# Interface mutations in a minibinder against a DUF3990 protein

The binder covers a mostly helical surface of a DUF3990 domain-containing protein from Neisseriales, where aromatic and aliphatic side chains lie among charged ones. It is a 65-residue minibinder that meets this surface with its second and third helices. All structures and binding outcomes described here are computational predictions, not measurements.

Target sequence: MKNLDIYHGTSKENAQNIISVGFKKSLNGDEYLGSGVYFFIEGVCCPITAGKRWAGSKYKNSAIAVIKAKINKEDCEILDLRVDENIKKFNAYKEYFYEKLKEENIALEIFPERRSNWGDKYKIANFIIDHAEIDVLIKNEHFPEVGCQLEQEQKIRAKVENCTIANVTNQSKILYTSVLML

Starting binder sequence: SKTLRELMEEAREARENGDMEEFMDLLVRILLKKKALEKSGDMSDEEKADAKAAAAFVFRAMMNL

Here is the predicted structure of the unmutated complex.
Amino acid sequence: MKNLDIYHGTSKENAQNIISVGFKKSLNGDEYLGSGVYFFIEGVCCPITAGKRWAGSKYKNSAIAVIKAKINKEDCEILDLRVDENIKKFNAYKEYFYEKLKEENIALEIFPERRSNWGDKYKIANFIIDHAEIDVLIKNEHFPEVGCQLEQEQKIRAKVENCTIANVTNQSKILYTSVLML
Amino acid sequence: SKTLRELMEEAREARENGDMEEFMDLLVRILLKKKALEKSGDMSDEEKADAKAAAAFVFRAMMNL
């Protein structure tokens, strides 16, 4: 299978903007798996359902939409963190990165500006993902926004994953987009 | 200071020599150098190609650990 189907839940208004001008990367710098656009893919749950629930949670009083897009996997550098060996390799490199920073007494300030303590916790992993130009990063995750109503309302977290995500850092790899529902 | 091409060549040599500490050090230096060049905003077309090659080099090297 050469293509990967990716799904993005958002408001109807945002979906119309995305269709006309493309996806925008996060402006906050609080991303935890790189600076790209985060999508749901087939895996732990139906990605359309995950997109609907995410959009409903984030845009409570707005019409929502789910955007479907496609990526040609053969054209992408993909890091699939559902595979244990890939996790081991990434962590090994990350540990050497931290050791090198410590040895050279390089202050963490040289990385993206802190917008919160949350952002600071992920800055080195984000740096590696972004600067090794990994086009797509795949991981199983748990988000309260993908859960049932009570989980969303109370922001209940768990370590058992409830969705599969893809962070797409290079939008030029997206073949086309369409809106599944408004 | 060394160019991205020089750093990649040194990394290849370190790998062939079995010096994994030097290899990993060079992979880190490559990403830091790439970031510094991109922040300057003065990259030539050749430097842009080298930065893209360096990113691919590091990713593939990491995936072969």
């Amino acid at each position: 299978m050469k293509n990967l189907d990716i799904y993005h839940g958002t408001s109807k208004e945002n979906a119309q903007n995305i269709i006309s001008v493309g996806f925008k990367k996060s402006l906050n710098g609080d991303e935890y798996l790189g600076s790209g656009v985060y999508f749901f893919i087939e895996g732990v749950c139906c990605p359309i359902t995950a997109g609907k629930r995410w959009a409903g949670s984030k845009y409570k009083n707005s019409a929502i939409a789910v955007i479907k897009a496609k990526i040609n996997k053969e054209d992408c550098e993909i890091l699939d963190l559902r595979v244990d060996e890939n996790i081991k390799k990434f962590n090994a490199y990350k540990e050497y990165f931290y050791e090198k920073l410590k040895e050279e007494n390089i202050a963490l300030e040289i990385f993206p500006e802190r917008r919160s303590n949350w952002g600071d916790k992920y800055k080195i992993a984000n740096f590696i993902i972004d600067h090794a130009e990994i086009d797509v990063l795949i991981k199983n995750e748990h988000f309260p926004e993908v859960g049932c109503q009570l989980e969303q309302e109370q922001k209940i977290r768990a370590k058992v994953e409830n969705c599969t995500i893809a962070n797409v850092t290079n939008q030029s790899k997206i073949l086309y987009t369409s809106v599944l529902m408004l | 200071s060394k160019t991205l091409r020089e750093l990649m060549e040194e990394a290849r040599e370190a790998r062939e020599n079995g010096d994994m500490e030097e290899f990993m050090d060079l992979l880190v230096r490559i990403l830091l150098k790439k970031k510094a060049l991109e922040k300057s905003g003065d990259m030539s077309d050749e430097e842009k190609a080298d930065a893209k090659a360096a990113a691919a080099f590091v990713f593939r090297a990491m995936m072969n650990l």

Each variant is made from the running best, initially the starting design, and compared with it. Mutations are always in the binder.

## The aromatic face and its borders

The first variant combines D25Y and F59I. Binder D25, on helix 2, forms a salt bridge with target K100, while F59, on helix 3, rests against target E77, L79 and I134. Predicted binding moves sharply downward, and the binder cannot be placed reliably. Losing either the charge pair or the broad aromatic contact could be responsible.

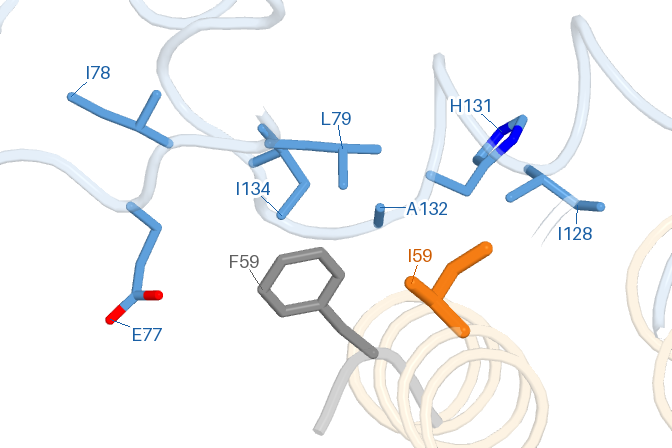
F59I near target E77, L79 and I134, with the old side chain gray, the new one orange and target residues blue. The close-ups each come from a single predicted structure, whose polar contacts are dashed; the description keeps to bonds found in a majority of the models.

V28S, L31K and K34I all alter helix 2. V28 sits among target Y93, Y96, F97 and K100, L31 touches Y93, F97 and H131, and K34 bonds to E133 and the H131 backbone. Against the running best, this variant likely loses heavily on binding. No dependable pose emerges, plausibly because polar groups now face the aromatic rings and a salt bridge is gone.

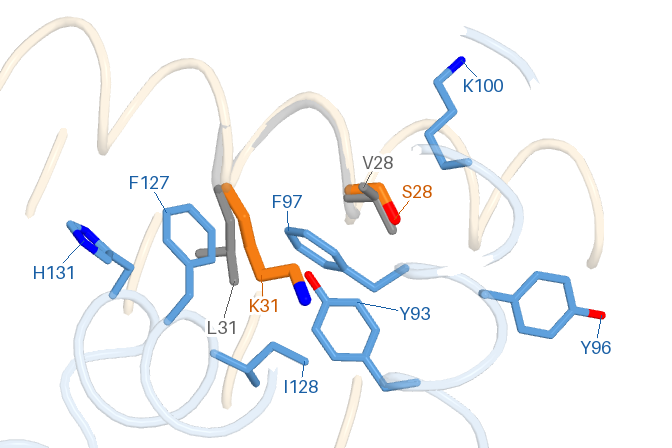
L31K and V28S laid onto the earlier design's pose, beside target Y93, F97 and H131.

L27A shortens a side chain lying against target Y93, and K34E reverses the charge paired with target E133. Together they are predicted to make the binder far less sticky. Its placement is uncertain, but reduced packing and repulsion between glutamates are both reasonable explanations.

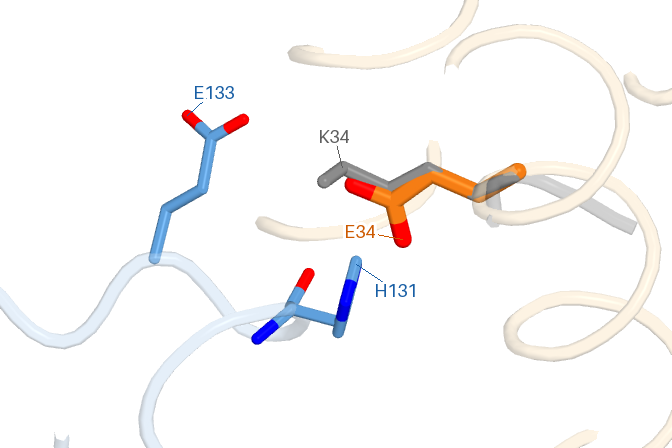
K34E laid onto the earlier design's pose, beside target H131 and E133.

The next variant carries V28I, E38D and A55Q. V28 faces the target's aromatic cluster, E38 hydrogen-bonds to target H131, and A55, on helix 3, meets target A132 and E133. Relative to the running best, modelled binding deteriorates greatly, leaving no trustworthy contacts. Glutamine may crowd a site that fits alanine, although its effect cannot be separated from the others.

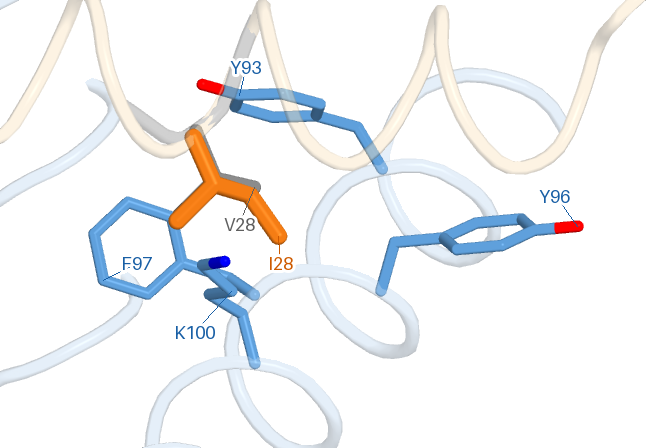
V28I among target Y93, Y96, F97 and K100.

V58S alone changes a helix 3 residue that touches target Y93. The mutant shows diminished predicted binding and no well-defined pose. Serine is smaller and more polar than valine, so it probably covers the tyrosine ring less well.

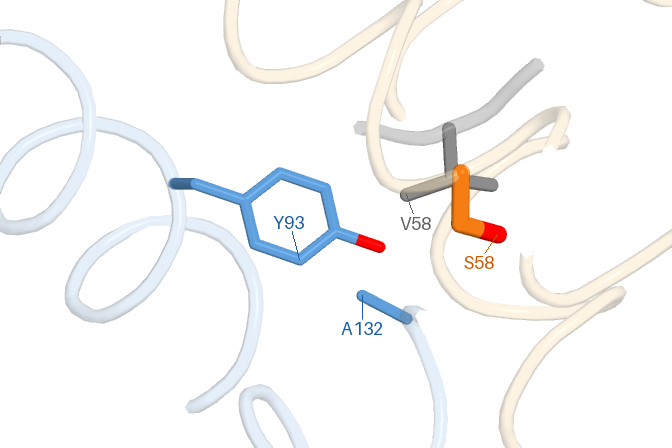
V58S beside target Y93 and A132.

L31V trims the leucine that reaches target Y93, F97 and H131. The computed direction of binding is steeply downward, and the complex becomes uncertain. Since valine is also hydrophobic, the loss suggests a need for leucine's reach or its greater preference for helices.

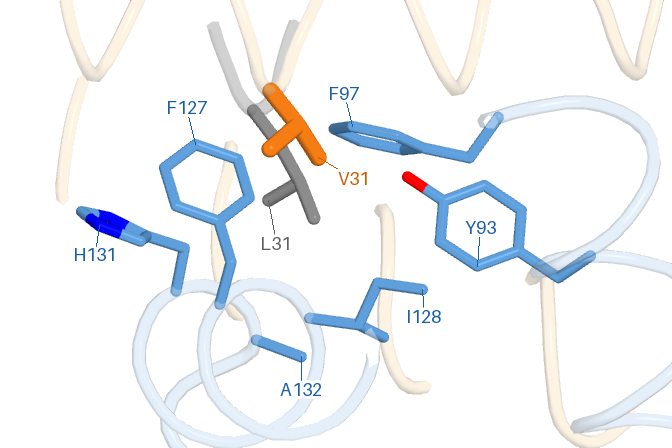
L31V facing target Y93, F97 and H131.

L31Y enlarges that same leucine, while V58N changes a contact with target Y93 and F59S removes the ring beside target E77, L79 and I134. The combination likely loses to the running best on binding by a wide margin. Without a reliable pose, crowding at position 31 and lost nonpolar surface on helix 3 remain conjectures.

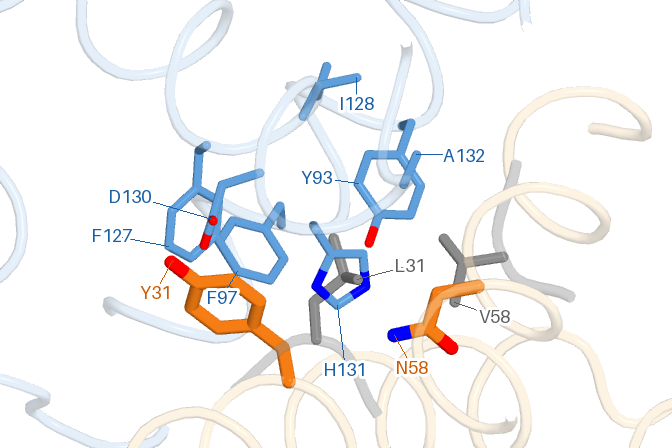
L31Y and V58N near target Y93, F97, H131 and A132.

M24Y and V28F put rings on successive turns of helix 2. Both original residues touch target Y93 and Y96, and V28 also reaches F97 and K100. The pair renders the binder much less sticky in the prediction, with no settled placement. The two rings may compete for space, though neither is tested alone.

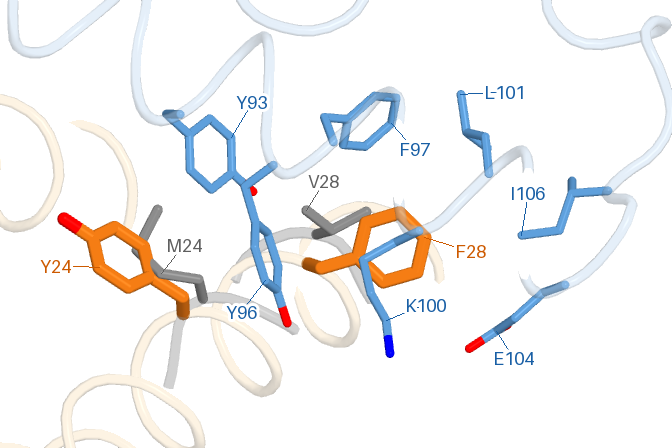
V28F and M24Y beside target Y93, Y96, F97 and K100.

## Contacts around target H131, K100 and E77

L27D places a carboxylate where leucine meets target Y93, and K35R replaces a lysine lying along target F127 and H131. Predicted binding deteriorates relative to the running best, still the starting design. The new contacts are unclear, but burying aspartate against tyrosine could be costly, and arginine may also contribute.

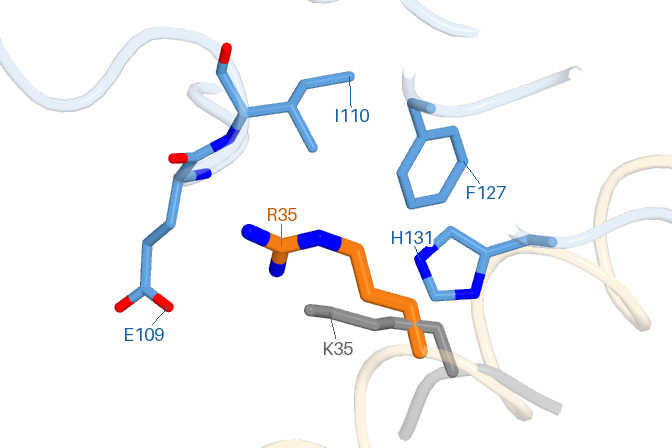
K35R near target E109, I110, F127 and H131.

K35H substitutes a compact ring for the same lysine beside target F127 and H131. Predicted binding is greatly enhanced in this mutant, which becomes the running best. H35 keeps both contacts and adds a hydrogen bond to H131, while binder L31 gains contact with target I128. Histidine probably suits the site because it can both lie against rings and form a directed polar bond.

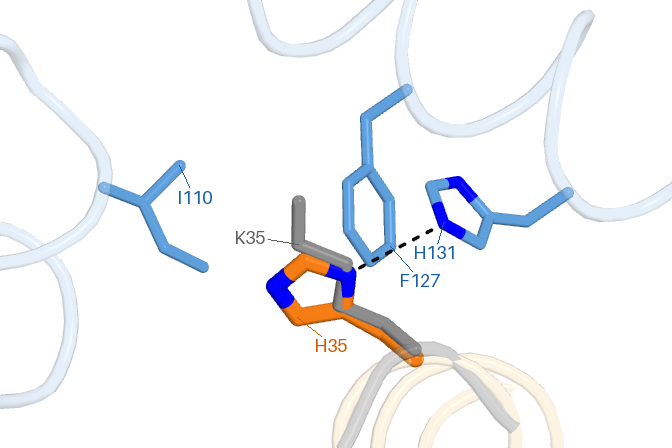
K35H beside target I110, F127 and H131.

On this background, D25Q neutralizes the aspartate that forms a salt bridge with target K100. Computed binding shifts downward, so D25 stays. Q25 only grazes target Y96 and K100, and binder K34 loses its packing against target H131. A neutral amide apparently cannot replace the attraction to lysine.

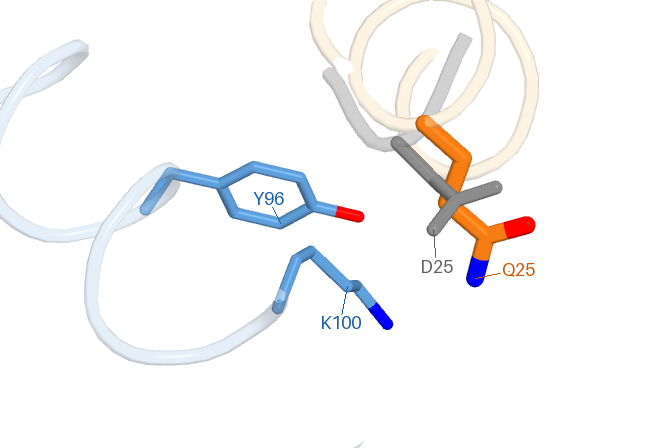
D25Q beside target Y96 and K100.

E38R and R60H alter separate helices. E38 lies near the like charge of target E133, whereas R60 forms a salt bridge with target E77. Against the running best, the pair likely wins on binding, and both mutations are carried forward. R38 forms a salt bridge with target D130 and leans on H131, while H60 touches and hydrogen-bonds to E77. Exchanging repulsion for attraction at position 38 is a plausible reason, but neither mutation is isolated.

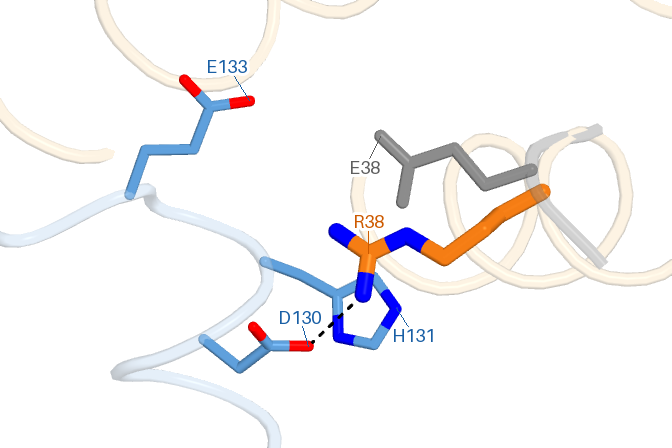
E38R near target D130, H131 and E133.

F59H changes the ring that now contacts target E77 and I134. It is expected to leave the binder far less sticky, and F59 is retained. H59 still touches both residues and adds target I78, so the contacts alone do not explain the loss. A smaller, polar ring may be harder to bury against these isoleucines.

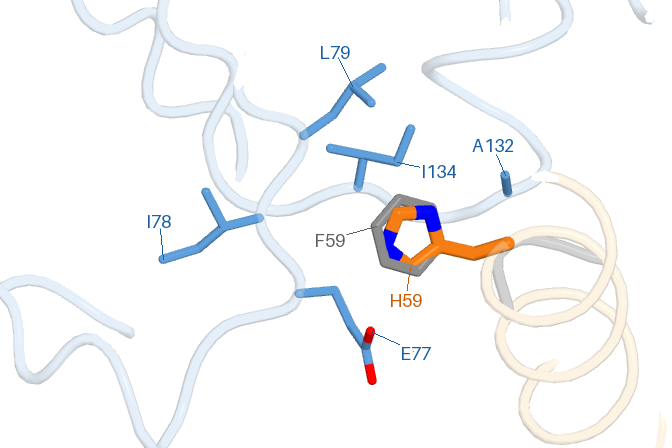
F59H among target E77, I78, L79 and I134.

## The helix bearing target Y93, and the binder's outer surface

L27M, V28F and A61G come together. L27 contacts target Y93, V28 lies among Y93, Y96, F97 and K100, and A61, on helix 3, has no steady target contact. Modelled binding improves, making this variant the running best. M27 stays against Y93, while F28 keeps F97 and K100, reaches target L101 and I106, and has a backbone hydrogen bond with Y93. Binder E21 and M24 gain hydrogen bonds with target Y96 and Y93, respectively, but binder L31 loses target Y93 and I128, and L32 loses F97.

The longer reach of phenylalanine may help. However, V28F also belongs to the poorly faring M24Y variant, so its value may depend on the surrounding residues.

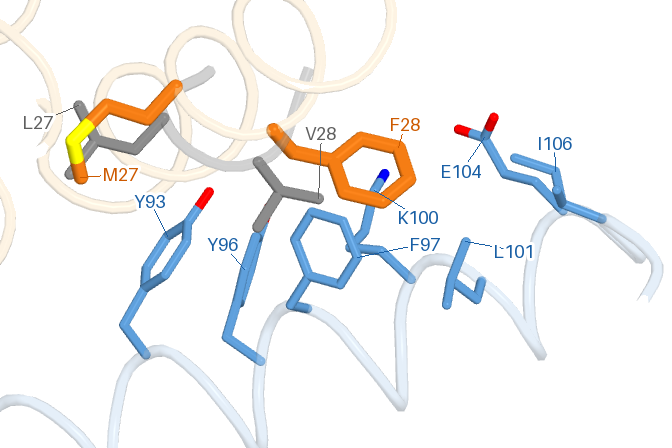
V28F and L27M near target Y93, F97, L101 and I106.

The next variant combines R29Q, A55T and M62V. R29, on helix 2, pairs with target E104 near the like charge of K100. On helix 3, A55 meets target A132 and E133, and M62 contacts F90, Y93 and I128. The mutant's predicted binding is greatly diminished, with no credible pose. Possible causes include the lost salt bridge and two β-branched residues that may fit helix 3 poorly.

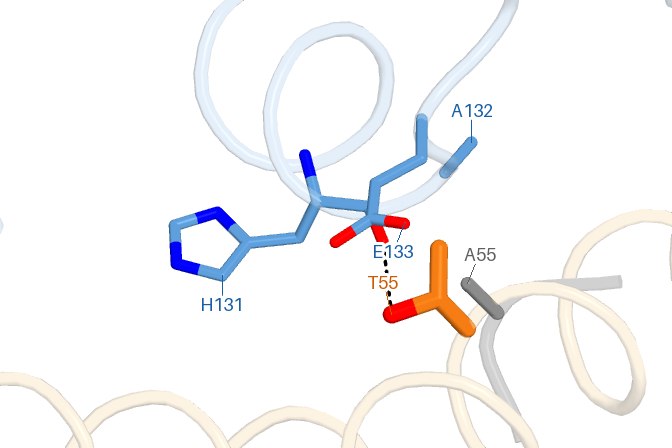
A55T beside target H131, A132 and E133.

M62R alone introduces a charge where methionine nestles among target F90, Y93 and I128. Predicted binding turns sharply downward, and the binder's position is unresolved. This largely nonpolar pocket probably cannot compensate arginine for the water it must shed.

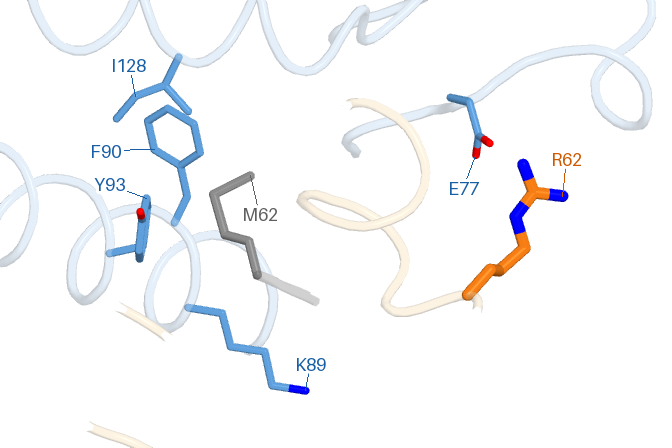
M62R laid onto the earlier design's pose, near target F90, Y93 and I128.

M8R and E16K on helix 1, with D42N in a loop, replace residues lacking steady target contacts. The variant likely ties with the running best on binding and is not carried forward. The new residues make no steady contacts either, which may explain why the added positive charge matters little.

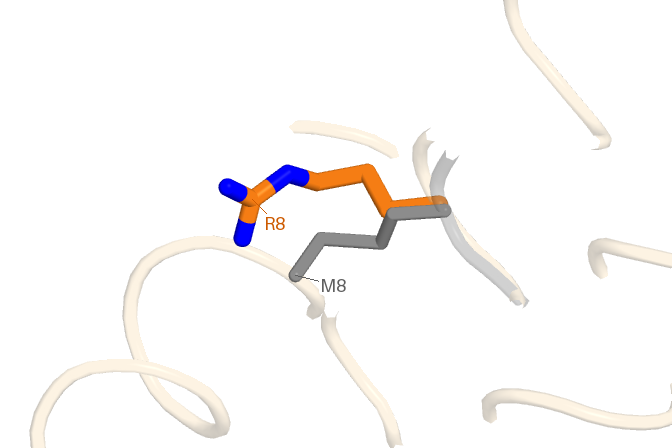
M8R, with no target residue close enough to be drawn.

F28Q replaces the ring lying against target F97, K100, L101 and I106 with an amide. The binder is predicted to become much less sticky and has no reliable pose. Glutamine presumably cannot supply the nonpolar surface these neighbors favor, consistent with the earlier variant containing V28S.

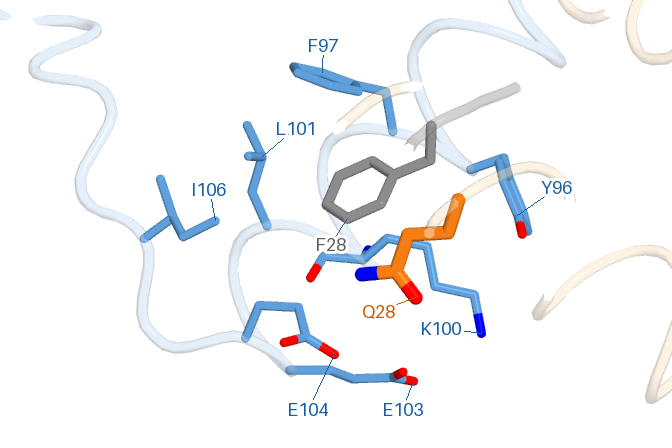
F28Q among target F97, K100, L101 and I106.

## The whole interface

The best design overall carries L27M, V28F, K35H, E38R, R60H and A61G. Its predicted binding is far better than that of the starting design, and its interface is modelled with confidence.

Final binder sequence: SKTLRELMEEAREARENGDMEEFMDLMFRILLKKHALRKSGDMSDEEKADAKAAAAFVFHGMMNL

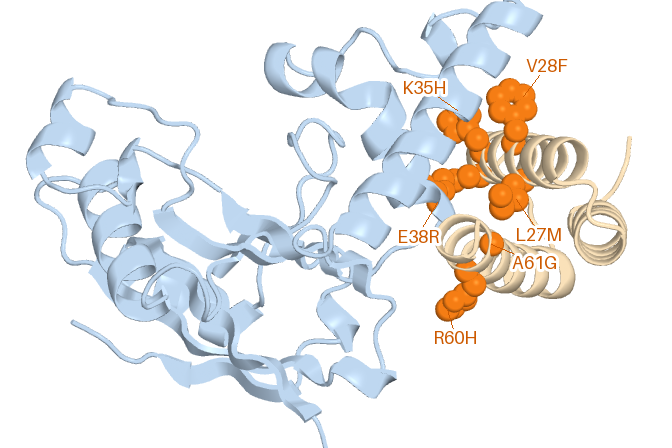
The final complex, with the target pale blue, the binder pale orange and side chains that differ from the start shown as orange spheres.

The predictions favor a well-fitted hydrophobic center on the binder: leucine at 31 against target F97, phenylalanine at 28 reaching target L101 and I106, methionine at 62 beside target F90, and phenylalanine at 59 against target I134. Valine is preferred to serine at 58, and nonpolar residues at 24 and 27 cover target Y93.

Around this center, they favor matched polar partners. The clearest cases are histidine at 35 for target H131 and aspartate at 25 for target K100. Lysine at 34, arginine at 38 and histidine at 60 complement target E133, D130 and E77, respectively, although their support comes only from combined mutations, as does that for a small residue at 55.

The predictions disfavor polar or charged replacements in the hydrophobic center, shortening L31 and neutralizing D25. Added bulk is best judged together with its neighbors, since the same ring at position 28 appears in both a predicted gain and a large predicted loss.